Client: The target is a tetratricopeptide repeat protein from Pseudoalteromonas.

Target sequence: MNDLGYALLGEEKNAAAIAAFELNVGAFPGSANGLDSLAEALIADNQLKRAKAILKQAMLLDPNLESAKKQLASLETPVSTKNSL

Starting binder sequence: MSKLDKKIKILKKLFKEFAKLFKKNPNDQDKMGRVLNKVLIAILAIIEDFGGDEELFADILKTLAKGLKGDAKTLKKAEKEAIKKIKKAKKKKQ

Backbone model:
Amino acid sequence: MNDLGYALLGEEKNAAAIAAFELNVGAFPGSANGLDSLAEALIADNQLKRAKAILKQAMLLDPNLESAKKQLASLETPVSTKNSL
Amino acid sequence: MSKLDKKIKILKKLFKEFAKLFKKNPNDQDKMGRVLNKVLIAILAIIEDFGGDEELFADILKTLAKGLKGDAKTLKKAEKEAIKKIKKAKKKKQ
């Protein structure tokens, strides 16, 4: 299941890859690894707000999933040069 | 019966099995994974008859994913909708 989504990503077929990962998450809603894979595809397609929400779900299911933790931290810590003024 | 009609019949049988499993044992990851893989293979075999139509493929998968957000009744409705999309595409190809 995840192999198809990753193959589609490798072919730059992002919409099909996201759909394949969405189907997997729907079948296995308790799979933190499935949510992590979906978020990876969403990031590749520049859907960063969706990816952030999905990573939060993954962390709720498995707080020790390091790939999800690193990706979520990257998305939640934007650099701003003016936020202190 | 055409080769595409045989593929559609196979997909319908797999959809029925998948919806039954989703209702009865949705947390059996091994069995859910095996049946889902068979469903995907059957869809890909159908998509080959449409020249590898990525838009149709993605639309079918999105339809099923929406069904999985509900109960088994909602999934069965989504499976029927997916078949309708394939039959519409078949009619247009002819």

Consultant: Every structure and outcome here is a computed prediction, with no experiment to confirm it.

Client: After G33Y and E54R, does the binder bind more or less avidly?

Consultant: Less avidly, the prediction says. Binder G33, on helix 2, grazes target F28, while E54, on helix 3, rests against target K13 and A16. The variant has no reliable placement. Tyrosine may crowd the interface, or arginine may repel the lysine. The starting design remains the reference, our best so far.

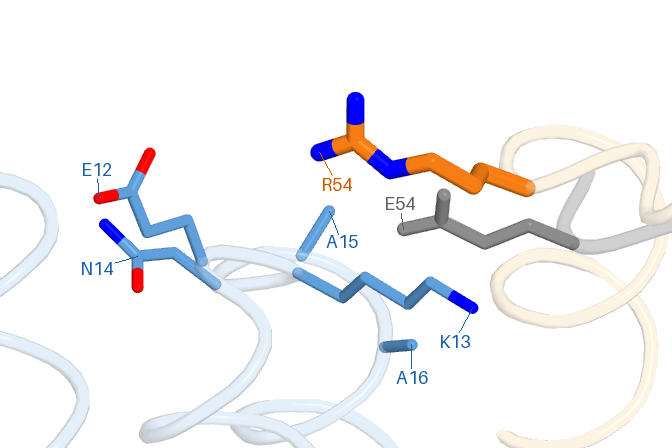
E54R near target K13, A15 and A16, with the old side chain gray, the new one orange and target residues blue. Dashes in these pictures mark polar contacts in a single prediction; the description keeps to bonds found in a majority of the models.

Client: How do L64M and A65L alter recognition of the target?

Consultant: Predicted recognition worsens. On binder helix 3, L64 brushes target L23, and A65 lies against target E22 and L23. Both replacements stay nonpolar, yet no convincing complex emerges to show which is responsible. Neither is kept.

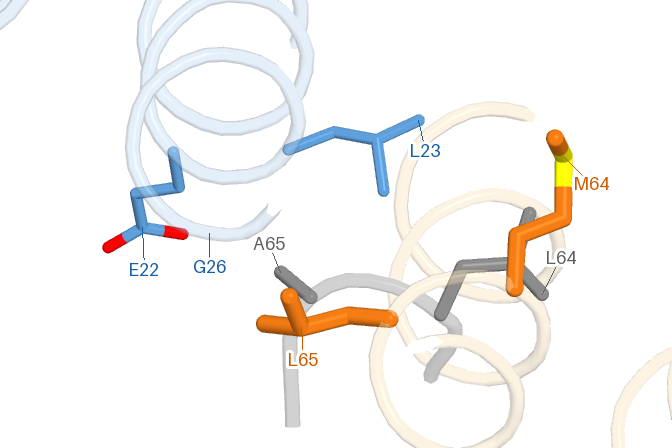
L64M and A65L beside target E22, L23 and G26.

Client: Does the variant with F22V and A58S hold on as well as before?

Consultant: No, it is predicted to hold less well, so both swaps are dropped. Binder F22, on helix 1, has no consistent target contact, and A58, on helix 3, skims target A15, A16 and A19. The variant's position is uncertain. Valine might weaken the binder's own packing, or serine's hydroxyl might suit those alanines poorly.

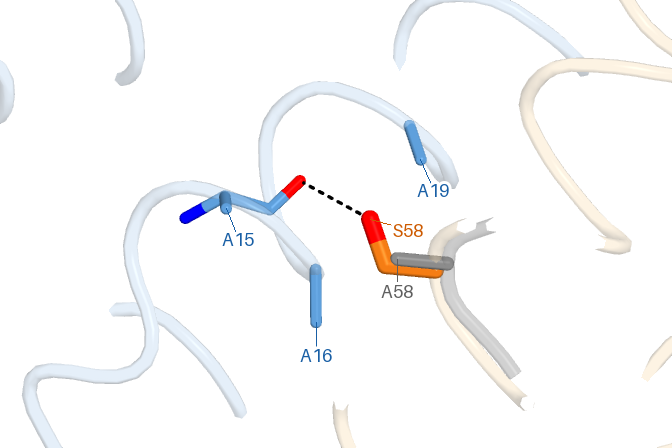
A58S facing target A15, A16 and A19.

Client: Imagine the reference with only A65V and L68H. How would its affinity compare?

Consultant: Predicted affinity is lower, and the reference stands. Binder A65 meets target E22 and L23, while L68, further along helix 3, covers target L23, G26 and A27. No dependable arrangement appears afterwards. Polar histidine may suit that nonpolar patch badly, and valine's branch close to the backbone is awkward in a helix.

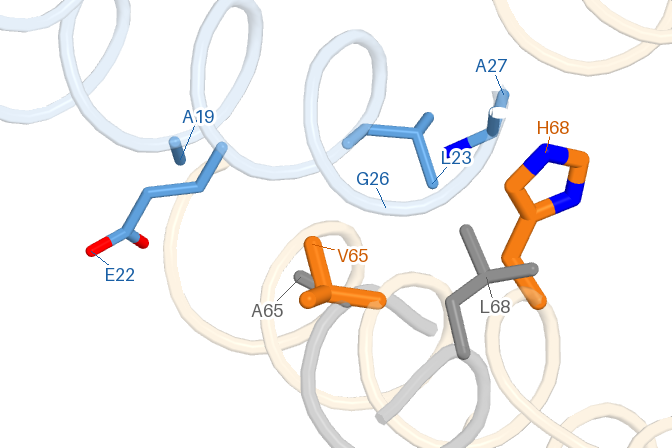
A65V and L68H near target E22, L23, G26 and A27.

Client: With A58V and K62R, is binding more or less avid?

Consultant: Far more avid, by prediction. Where binder A58 only skims the target, valine nestles against target A15 and A16. Alanines leave room that a slightly larger nonpolar group can plausibly fill. Binder residue 62, also on helix 3, has only glancing contact with target A19 and E22 as either lysine or arginine. The contacts point toward valine, but the gain belongs to the pair, and both enter the reference.

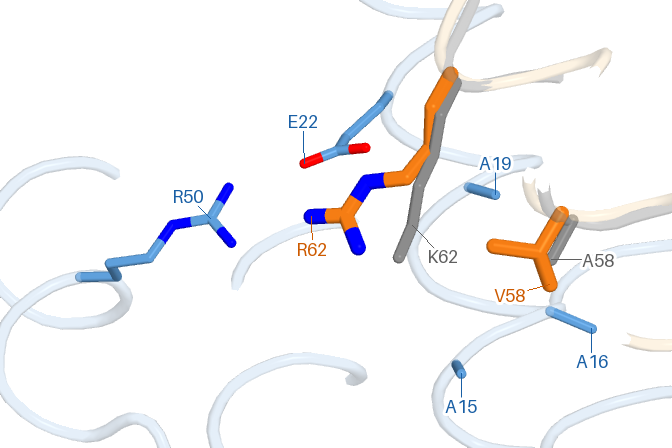
A58V and K62R opposite target A15, A16, A19 and E22.

Client: What do L36I and F57R do to recognition in the next trial?

Consultant: It is predicted to worsen sharply. Binder L36, on helix 2, leans on target L23, and F57, on helix 3, on target A16. The variant finds no trustworthy fit. Arginine may bring a charge into nonpolar surroundings, and isoleucine may pack differently from leucine. Both are discarded.

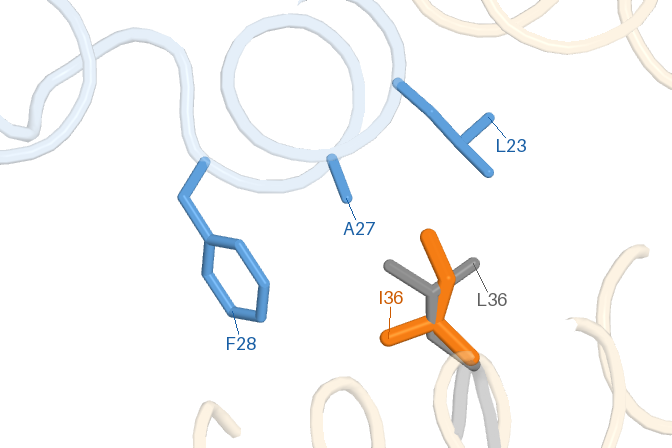
L36I near target L23, A27 and F28, with the variant overlaid on the earlier design's pose.

Client: Does the L40K and F57V variant keep its hold on the target?

Consultant: Its predicted hold is weaker. Binder L40, on helix 2, touches target M1 and L4. Lysine keeps L4, forms a salt bridge with target D3 and hydrogen bonds to target N24. Binder V57 still meets target A16, and binder E54 gains a hydrogen bond to that alanine's backbone, but binder M32 loses target A27. The new polar contacts may not repay the cost of shedding water and losing packing. The reference is unchanged.

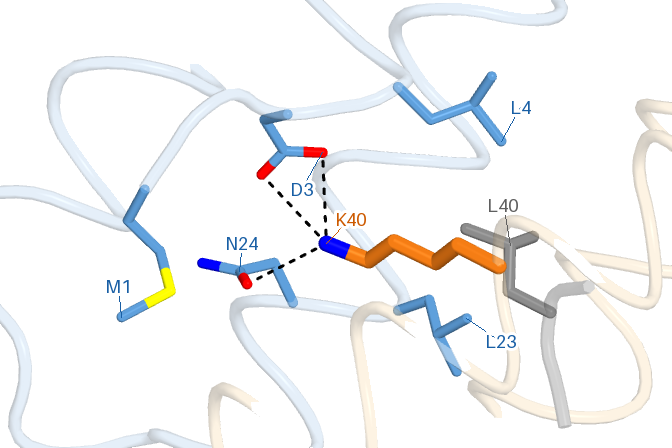
L40K among target M1, D3, L4 and N24.

Client: Suppose A65R is the only difference from the reference. How does affinity compare?

Consultant: Predicted affinity is higher. Binder A65 touches target E22 and L23, whereas arginine lies against E22 alone, where its positive charge probably complements the glutamate. Elsewhere, binder E54 gains hydrogen bonds to the backbone of target A15 and A16, and binder F57 reaches target L8, suggesting that helix 3 settles differently. A65R is carried forward.

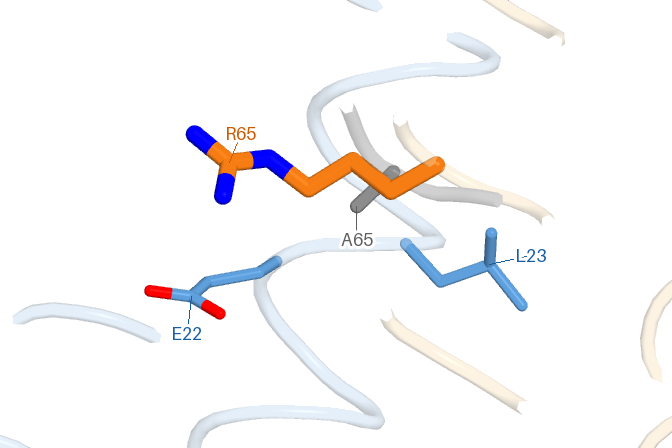
A65R beside target E22 and L23.

Client: After F18S, does the binder bind more or less avidly?

Consultant: Less avidly, according to the model, so phenylalanine stays. Binder F18, on helix 1, just reaches target A27, and serine makes no lasting target contact. So little is lost at the interface that the ring may matter mainly for supporting the binder's own helices.

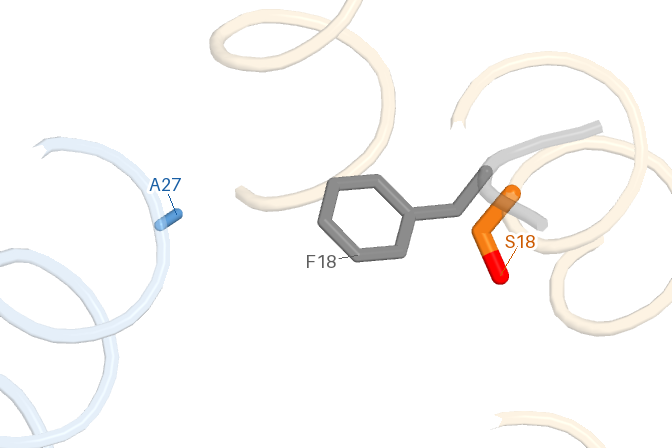
F18S near target A27.

Client: How does L68Y alter the way the binder recognises the target?

Consultant: Modelled recognition worsens. Tyrosine at binder position 68 covers target L23, G26 and A27, just as leucine does, so the contacts do not explain the drop. Leucine's shape may simply suit this patch better, and it is retained.

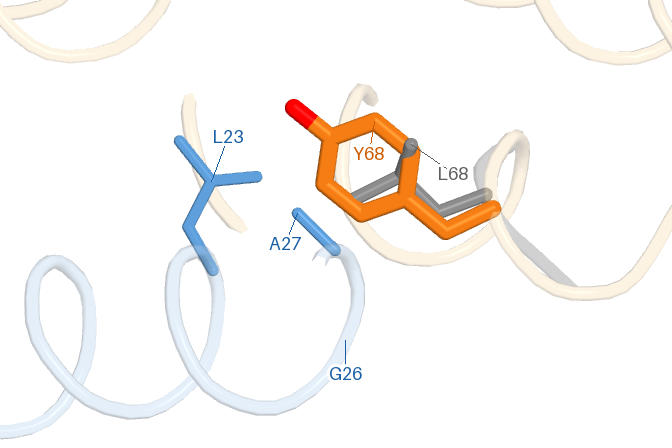
L68Y against target L23, G26 and A27.

Client: With I41D and V58F, does the binder still hold on as well?

Consultant: No, it is expected to hold far less well. Binder I41, on helix 2, brushes target L4, and V58 in this reference sits on target A15 and A19. The variant cannot be placed with confidence. Phenylalanine may overfill the space valine occupies, or aspartate may be unwelcome beside a leucine. Neither is adopted.

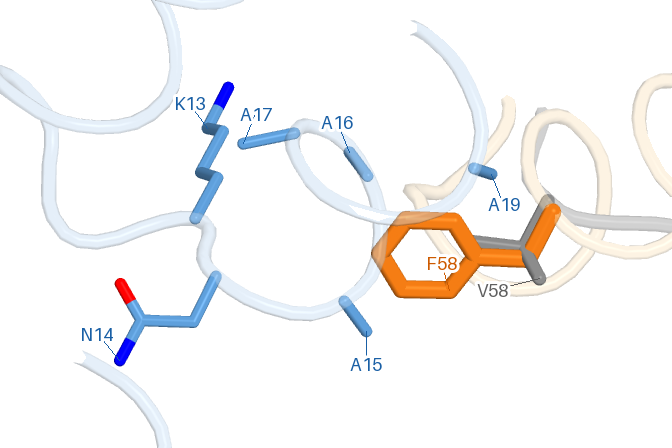
V58F near target A15, A16 and A19, with the variant superimposed on the earlier design's pose.

Client: Picture the reference with just L44P. Where would its affinity fall?

Consultant: Below the reference, in the prediction, so leucine stays. Binder L44, on helix 2, is at the fringe of target L4. Proline makes fuller contact there, but binder E54 loses its hydrogen bond to the backbone of target A15. Proline lacks the amide hydrogen a helix needs, so distortion may outweigh the closer fit.

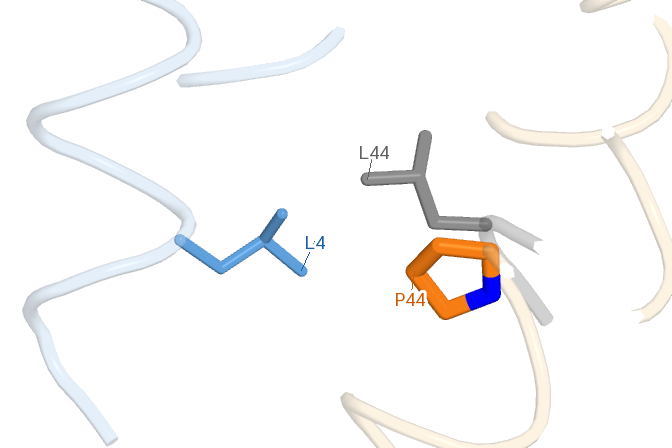
L44P beside target L4.

Client: Do L40N and F57A make binding more or less avid?

Consultant: Apparently neither; predicted binding is about the same. Binder L40 now touches target L4 and L23, and asparagine keeps only L4. Alanine at binder position 57 loses target L8 and only grazes A16, while binder V58 loses target A19. In return, binder I43 and L61 meet target L4, and the backbone of binder G52 hydrogen bonds to target K13. Gains and losses seem to cancel, and the reference stays.

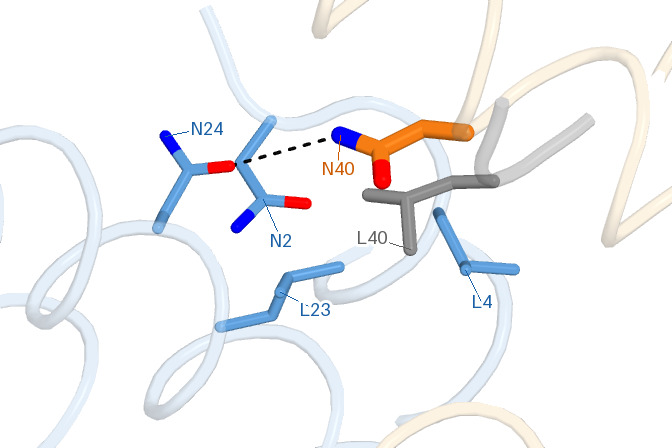
L40N near target L4, L23 and N24.

Client: What happens to recognition with F18L?

Consultant: It deteriorates greatly in the prediction. Leucine at binder position 18 loses phenylalanine's light touch on target A27, and binder L68 comes away from target G26. Since serine also fares poorly, an aromatic ring may be needed to brace this region, though the contacts do not explain the size of the drop. The swap is dropped.

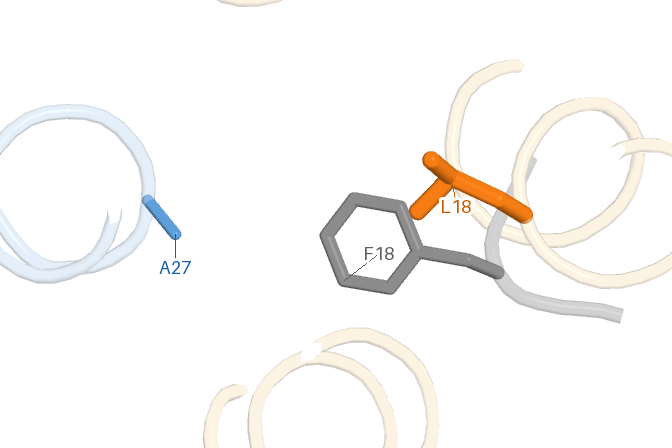
F18L near target A27.

Client: Does the variant with L36K and L68I hold on as well as the reference?

Consultant: No, its predicted hold is much weaker. Binder L36 and L68 both press on target L23, with L68 also covering G26 and A27. No credible pose remains. Lysine may put a charge against nonpolar surface, and isoleucine may not reproduce leucine's fit, but their effects cannot be separated. Both leucines stay.

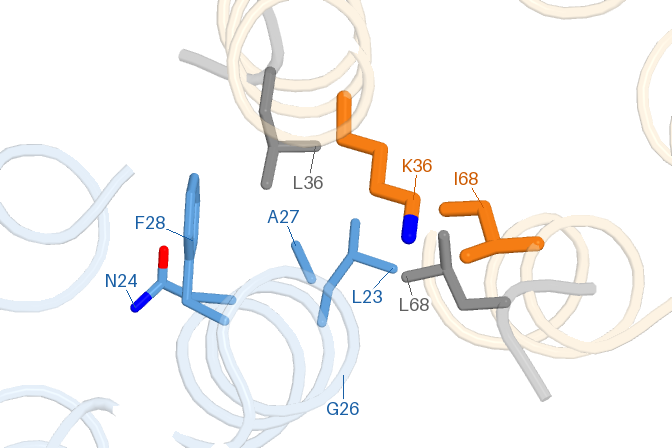
L36K and L68I around target L23, G26, A27 and F28.

Client: Imagine changing the reference only by F18W and L40Q. How would affinity compare?

Consultant: Predicted affinity is higher. Binder F18 only grazes target A27, whereas tryptophan rests on target L23. At binder position 40, glutamine gives up leucine's contact with target L4, keeps L23, and lies against target A20 while hydrogen bonding to its backbone. Binder L68 loses target L23. The larger ring and the hydrogen bond may each help, but neither is tested alone. Both join the reference.

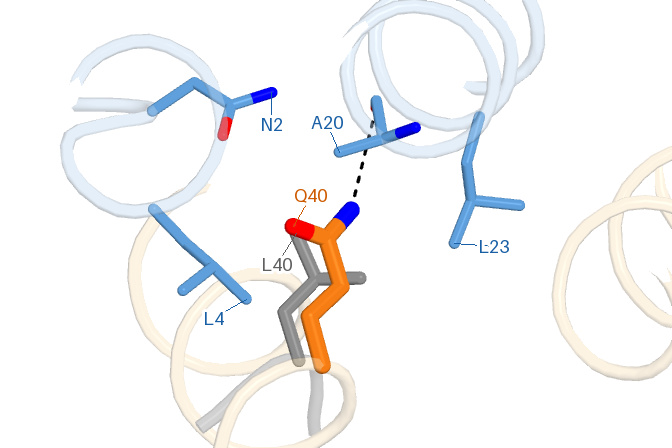
L40Q among target L4, A20 and L23.

Client: Which design is best overall?

Consultant: That one, carrying F18W, L40Q, A58V, K62R and A65R. It is predicted to bind far better than the start, and its interface is modelled with confidence.

Final sequence: MSKLDKKIKILKKLFKEWAKLFKKNPNDQDKMGRVLNKVQIAILAIIEDFGGDEELFVDILRTLRKGLKGDAKTLKKAEKEAIKKIKKAKKKKQ

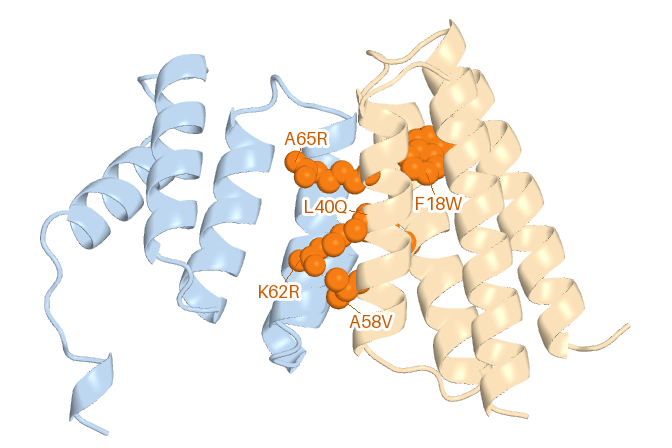
The final complex, with the target pale blue, the binder pale orange and side chains that differ from the start as orange spheres.

Client: What does this target want from a binder?

Consultant: The predictions favor close nonpolar packing along the target helix running from A15 to A27. Compact binder V58 and L61 cover target A15, A19 and A20. Binder W18 and L36 meet target L23, L68 covers target G26 and A27, and Q29 and M32 rest on target F28. Binder F57 touches target L8 and A16, though alanine there is tolerated alongside L40N.

They also favor well-placed polar partners. Binder E54 hydrogen bonds to the backbone of target A15 and A16, and binder Q40 to that of A20. Target E22 suits arginines: in the final model, binder R62 forms a salt bridge with it, and R65 lies against it and hydrogen bonds to its backbone.

On the binder, the predictions argue against serine or leucine in place of the aromatic ring at 18, proline at 44 and tyrosine at 68. Less certainly, because these swaps come in pairs, they discourage a bulky or polar side chain at 58, replacing leucine at 36, and charges at 40, 41 or 57.